Q: The target is a bacterial HicB family protein, with this sequence: MLKYSYTLTRDTNGTFLVQFPDIPEAVTVGDTREDARINAREALEAALEIYFDQKRAIPLPSTTPRGSESIVLPALVTAKVLLANEMIAQGIRKAELARRMGLHMPQIDRLLDLRHSSKIETVEAALQQLGRQLDVQVV

The starting design is a 76-residue minibinder: MRRWRNITMAELLPELLESSDDKLGRIVRRAYERRDFDRLRTFYVAAQRIGRRLDRGEITEEEADRLYDEAERRLQ

The two are predicted to dock like this:
């Protein structure tokens, strides 16, 4: 489970600033506290897309400020984040993963696309090619 | 015309980072490469305020452009 904390701070103009301590690119504002909470999810998702596009390791949750709120990533998105980070950690490029899985490059591109509705079995198979296994918990 | 409203910073950043041939794009890229998110966030908040005022008719497009230029200078 990937659970990212964010803070809501009221600025001098009466709007609410959203910041994610672990994901610096995830910043937004809202006119009300409720608007800011709605915007916070999009801010996080858009920021994760930057990391995917730049092939940069995605910071995992580590900071929980006092009074913070949180967003839990959907399970499929979580699995894709963990796959992307594992590829970076092992230095495995998309072409090599495609070869190991017997897939074409467009199939790997979709697997690493945060917005694409991939099958969880495909993400699991990719991780298995990297010597890793998904462990799923209901909490 | 620059209308940076109703978007998150993560949505604005790629647009500015891809504008490598103009002054703002170079400034934003430098700040991003240095991970100077305090400066980037300050710029983003200023831009959002300007865009909201423009949408509400509180300022003209010319006034908004001047305010965006000021925000850009502060980002330097």

How does it sit on the target?

A: All the structures and outcomes here are computed, and none is measured. The binder's T8 and first helix lie between a target strand and helix: M9 pairs backbones with target V27, A10 rests against target A46 and A47, and L13 and P14 cover target I50. Binder Y32, R35 and F37 gather around E25 in a target loop, while the binder's third helix runs across the target's strands.

Q: What happens with L13→A + R35→K in the binder?

A: The design underperforms the start in silico by a wide margin, and no reliable binding pose emerges. L13, in the first helix, lies against target E25 and I50, while R35, in a loop, forms a salt bridge with E25 and a hydrogen bond to target Y51. Alanine gives up hydrophobic bulk and lysine offers fewer hydrogen bonds, so either could be responsible.

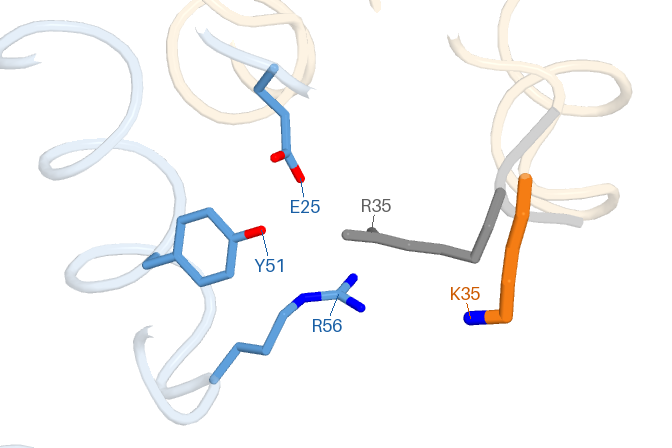
R35→K, overlaid on the earlier pose near target E25, Y51 and R56, with the old side chain gray, the new one orange and target residues blue. Here and below, any dashes link polar atoms that lie close in one sampled model; the description keeps to bonds found in a majority of the models.

Q: And Y32→L + F37→I, in the second and third helices?

A: This comes out far behind in the prediction. Y32 hydrogen-bonds to target E25 and Q54, whereas leucine, lacking a hydroxyl, only grazes Q54. Isoleucine keeps F37's contacts with target P24 and E25, but binder L13 and P14 slip off target I50. Removing both rings seems to loosen the neighboring interface.

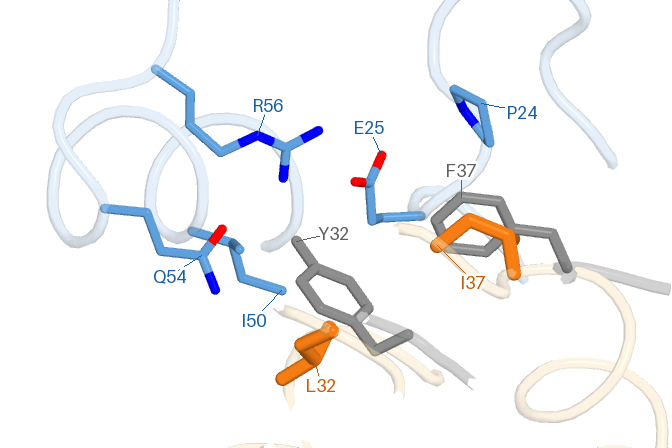
Y32→L + F37→I beside target P24, E25, I50, Q54 and R56.

Q: How does A10→M + R41→W fare?

A: It is expected to reduce affinity sharply, and the binder finds no dependable placement. A10 sits close against target A46 and A47, where methionine may not fit. Tryptophan also puts a bulky ring where R41, in the third helix, lies across target Q19 and V27. The two effects can't be separated.

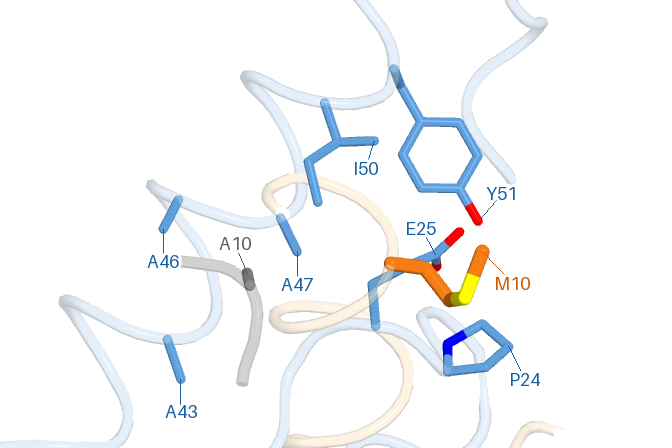
A10→M, overlaid on the earlier pose near target E25, A43, A46, A47 and I50.

Q: What about R35→G + F37→Y?

A: It underperforms the start in silico. Glycine gives up the arginine's links to target E25 and Y51, and binder L13 leaves target I50. Tyrosine keeps the ring against target P24 and E25 and adds a hydrogen bond to E25, which apparently doesn't compensate.

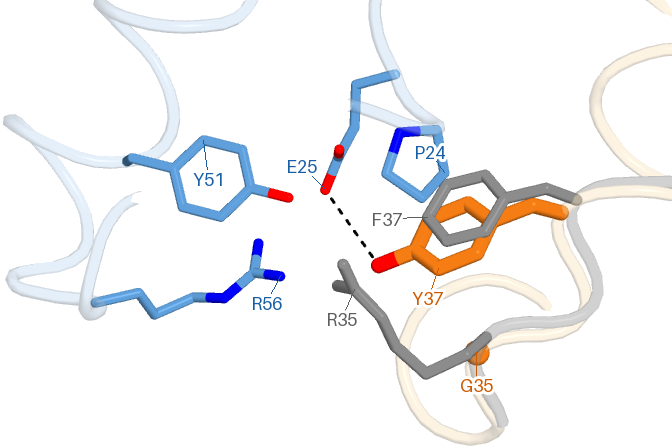
R35→G + F37→Y beside target P24, E25, Y51 and R56.

Q: What does I7→R + T8→N do, in the loop before the first helix?

A: It comes out ahead in the prediction and becomes the best design so far. I7 only brushes target T28, and arginine makes no lasting contact here. Asparagine keeps T8's contacts with target T28 and A43 but leaves E42. Binder Y32 gains a hydrogen bond to target R56 and binder V45 meets target L17, while R35 loses its links to target E25 and Y51. These mixed shifts don't clearly explain the gain. Both changes carry forward.

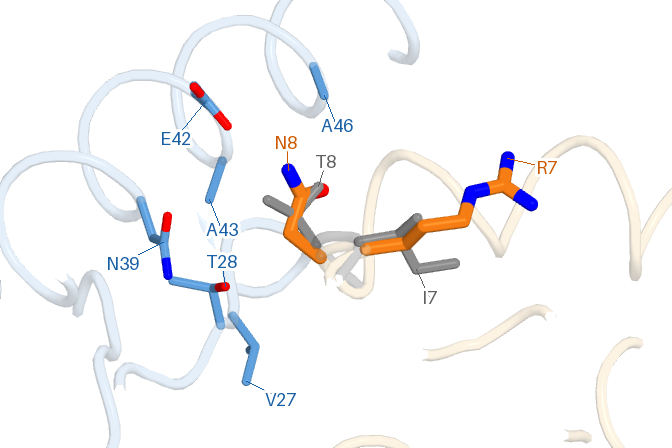
I7→R + T8→N near target V27, T28, E42 and A43.

Q: On that background, how does Y32→L + F37→Y do?

A: It falls far behind the best design so far in the prediction. Leucine loses Y32's hydrogen bonds to target E25, Q54 and R56. Binder L13 comes off target E25 and I50, and A10 loses a backbone hydrogen bond to E25. Position 37 keeps its ring this time, so Y32→L is the likely common cause of both setbacks involving it.

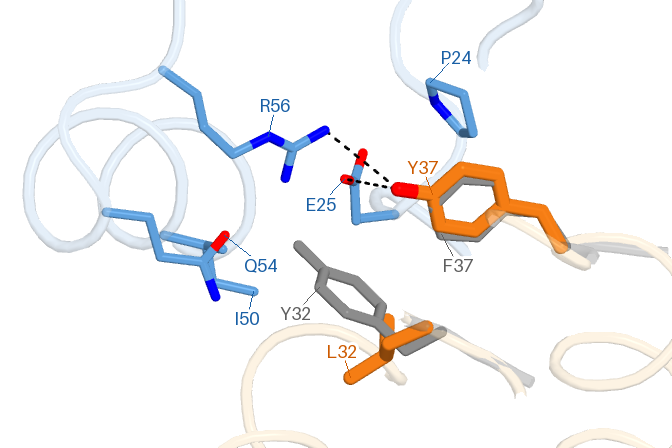
Y32→L + F37→Y beside target P24, E25, I50, Q54 and R56.

Q: And E11→F + R52→H?

A: A large drop in affinity is predicted. E11, in the first helix, only skims target A46, and phenylalanine finds no stable partner. R52, in the third helix, rests on target T15 and forms a salt bridge with target D31. Histidine, shorter and mostly neutral, loses that bridge, which plausibly matters more, though binder A10 and Y32 also lose hydrogen bonds.

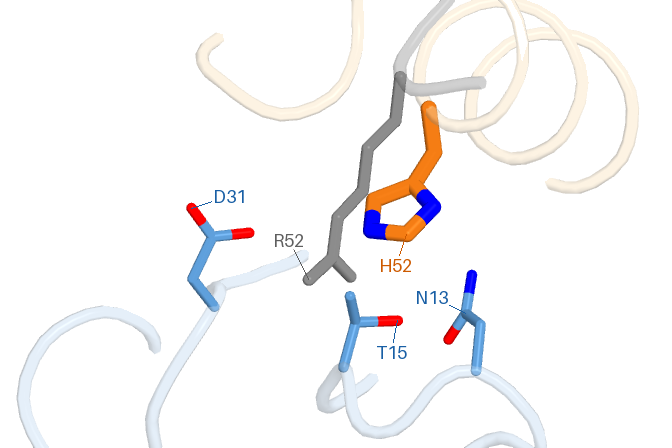
R52→H near target N13, T15 and D31.

Q: What comes of L17→F + R49→Y?

A: The design underperforms heavily in silico, with no trustworthy pose. Both original residues are peripheral: binder L17, in the first helix, grazes target Q54, and R49, in the third, grazes target T12 and N13. A rigid ring might crowd either spot, but such light contacts don't explain so large a loss.

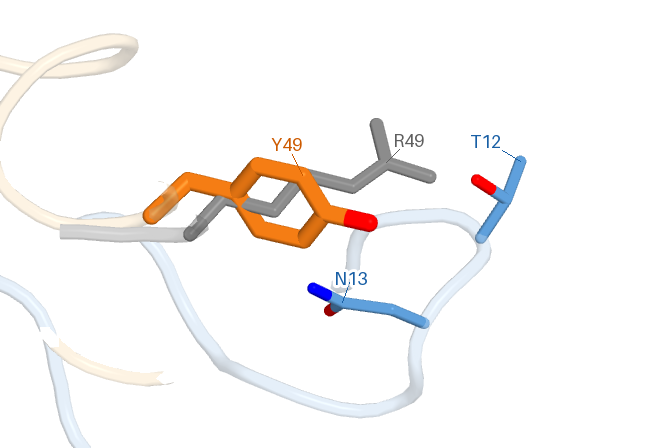
R49→Y, overlaid on the earlier pose near target T12 and N13.

Q: How about F37→K + R41→Y?

A: This is expected to reduce affinity greatly. Lysine hardly reaches target P24 and leaves E25 despite their opposite charges, suggesting that this spot favors a ring's broad surface. Tyrosine at 41 still touches target V27 but loses the arginine's hydrogen bond to target Q19. Binder P14 also parts from target I50.

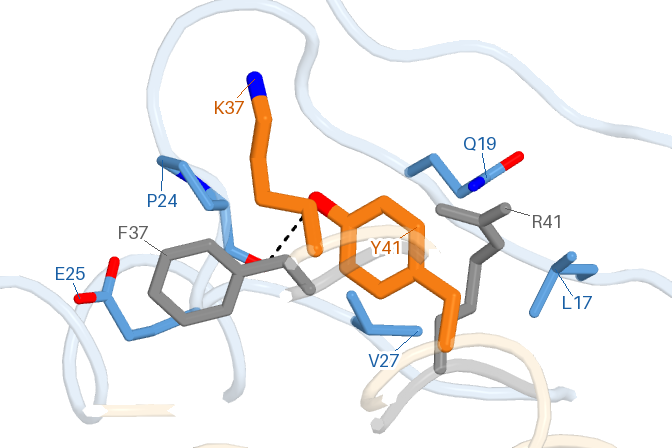
F37→K + R41→Y beside target Q19, P24, E25 and V27.

Q: What is the outcome of P14→M + R49→E?

A: It outperforms the best design so far in silico and takes its place. Methionine keeps proline's contact with target I50, offering a flexible hydrophobic side chain that also suits a helix better. Glutamate settles against target N13 and hydrogen-bonds to it, where arginine makes only glancing contact. Binder R35 regains its salt bridge with target E25, although A10's backbone bond to E25 and V45's contact with target L17 disappear. Either change could supply the gain, and both are kept.

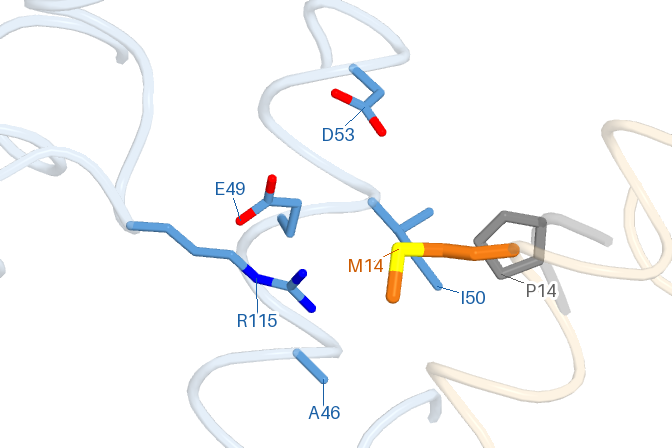
P14→M near target A46, E49, I50 and D53.

Q: And D22→E + F37→Y?

A: The prediction is about level with the best design so far, so neither is adopted. Position 22, in a binder loop, stays clear of the target with either acid. Y37 adds its hydrogen bond to target E25 while binder R35 loses its salt bridge there, perhaps trading one polar contact for another.

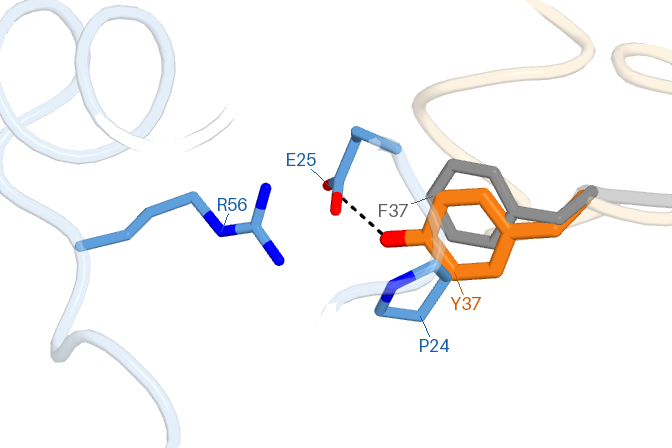
F37→Y beside target P24, E25 and R56.

Q: What about L17→M + F37→Y?

A: Expected affinity is essentially unchanged. Methionine, like leucine, only brushes target Q54, and Y37 again bonds to target E25 as R35 lets go. Binder Y32 loses its hydrogen bond to Q54 but meets target I50. The tolerance of Y37 suggests that its partner changes, R35→G and Y32→L, drive the earlier losses.

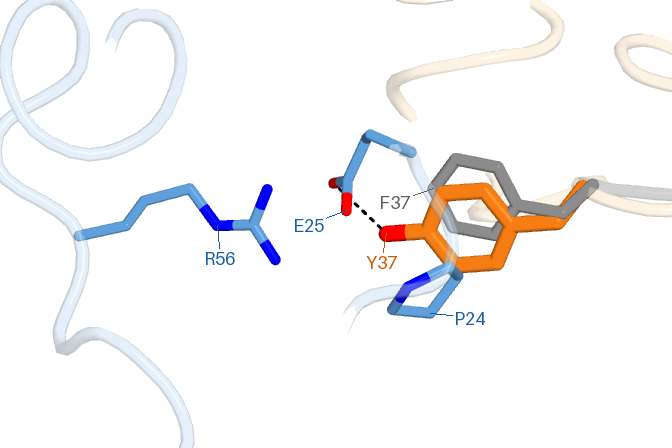
F37→Y with target P24, E25 and R56.

Q: How does F37→V + Y44→W turn out?

A: It comes out behind in the prediction. The smaller valine touches target P24 but no longer E25. Tryptophan, in the third helix, extends Y44's coverage of target V27 and T28 to V29, yet binder Q48 loses its own contact with V29. The larger ring may simply displace a neighbor while valine leaves a gap.

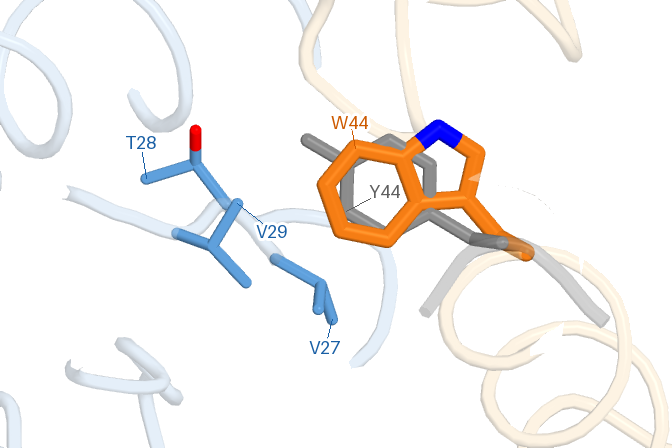
Y44→W against target V27, T28 and V29.

Q: And F37→Y + A47→T?

A: It performs about the same in silico as the best design so far. Binder position 47, in the third helix, has no lasting target contact as alanine or threonine. Y37 once more gains a hydrogen bond to target E25 as R35's salt bridge goes, with no net benefit apparent.

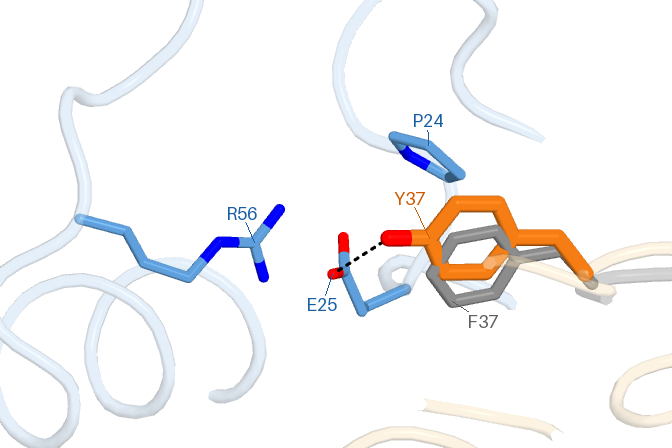
F37→Y near target P24, E25 and R56.

Q: What does A10→Y + L13→H give?

A: Predicted affinity falls steeply, and the complex has no convincing arrangement. Tyrosine probably can't fit where A10 meets target A46 and A47, and histidine puts a polar ring where L13 covers hydrophobic target I50. This echoes the earlier changes at both positions, though neither position is ever changed alone.

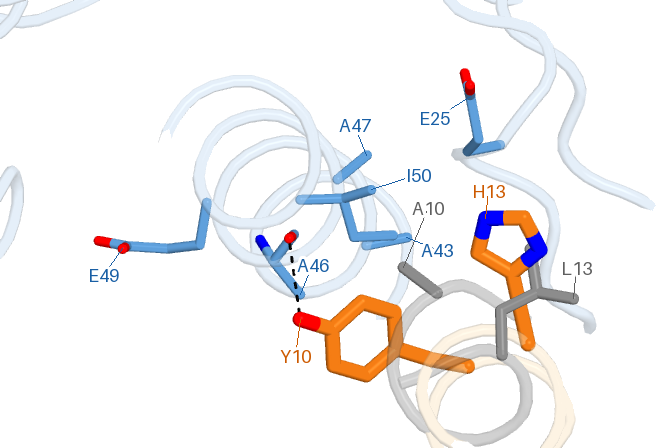
A10→Y + L13→H, overlaid on the earlier pose near target E25, A46, A47 and I50.

Q: What happens with L17→F + R41→K?

A: The design comes out roughly even in the prediction. Phenylalanine just skims target Q54, as leucine does. Lysine loses R41's contact with target V27 but keeps the hydrogen bond to target Q19, so a long, flexible donor seems sufficient. With F17 tolerated here, R49→Y becomes the likelier culprit in their earlier pairing, although the background differs.

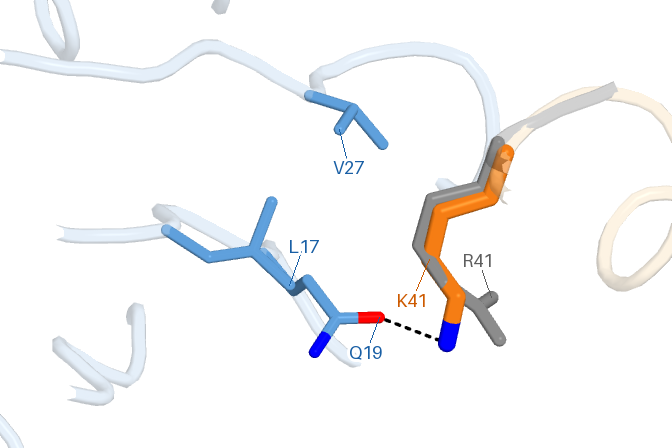
R41→K near target L17, Q19 and V27.

Q: And E11→M + Y44→L?

A: It underperforms the best design so far in silico. Methionine gains a contact with target E42, but leucine keeps only V27 of the target residues Y44 covers, losing T28. Binder Q48 also leaves target V29. Thinner coverage of this strand probably outweighs the new contact.

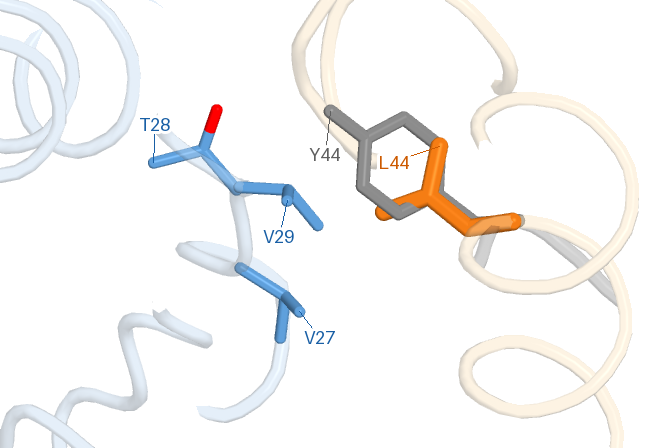
Y44→L against target V27, T28 and V29.

Q: Which design is best overall?

A: The one carrying I7→R + T8→N + P14→M + R49→E, which outperforms the start in silico and has a confidently predicted interface. In its final model, R7's backbone also hydrogen-bonds to target T28. Its sequence is: MRRWRNRNMAELLMELLESSDDKLGRIVRRAYERRDFDRLRTFYVAAQEIGRRLDRGEITEEEADRLYDEAERRLQ

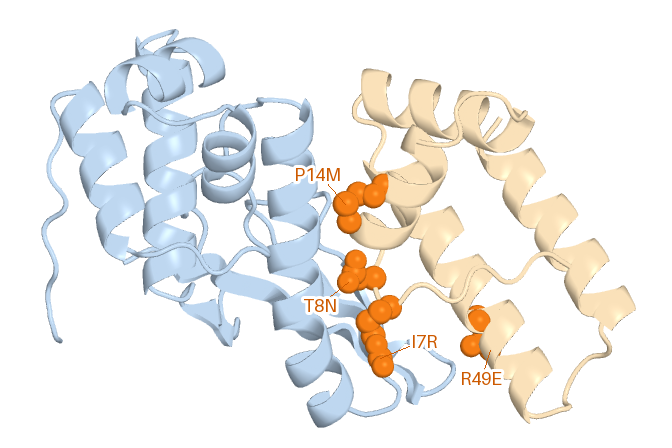
The whole final complex, with the target pale blue, the binder pale orange and side chains that differ from the start as orange spheres.

Q: What does this target want from a binder?

A: The predictions favor close hydrophobic contact bordered by hydrogen bonds, though paired changes make each position's role an inference. In the binder's first helix, M9 pairs with the target strand at V27, a small residue at 10 fits against target A46 and A47, and L13 and M14 cover target I50. Around target P24 and E25, they favor tyrosine at 32, arginine at 35, and phenylalanine or tyrosine at 37.

Along the third helix, they favor arginine or lysine at 41 for target Q19, tyrosine at 44 over target V27 and T28, glutamate at 49 for target N13, and arginine at 52 for target D31. Binder positions 17, 22 and 47 tolerate the modest changes tried.

They disfavor bulk at 10, a small or polar residue at 13, loss of the ring at 32, 37 or 44, and rings at 41, 49 or 52. An extra hydrogen bond or a larger side chain brings no predicted benefit when a neighbor gives up its contact in exchange.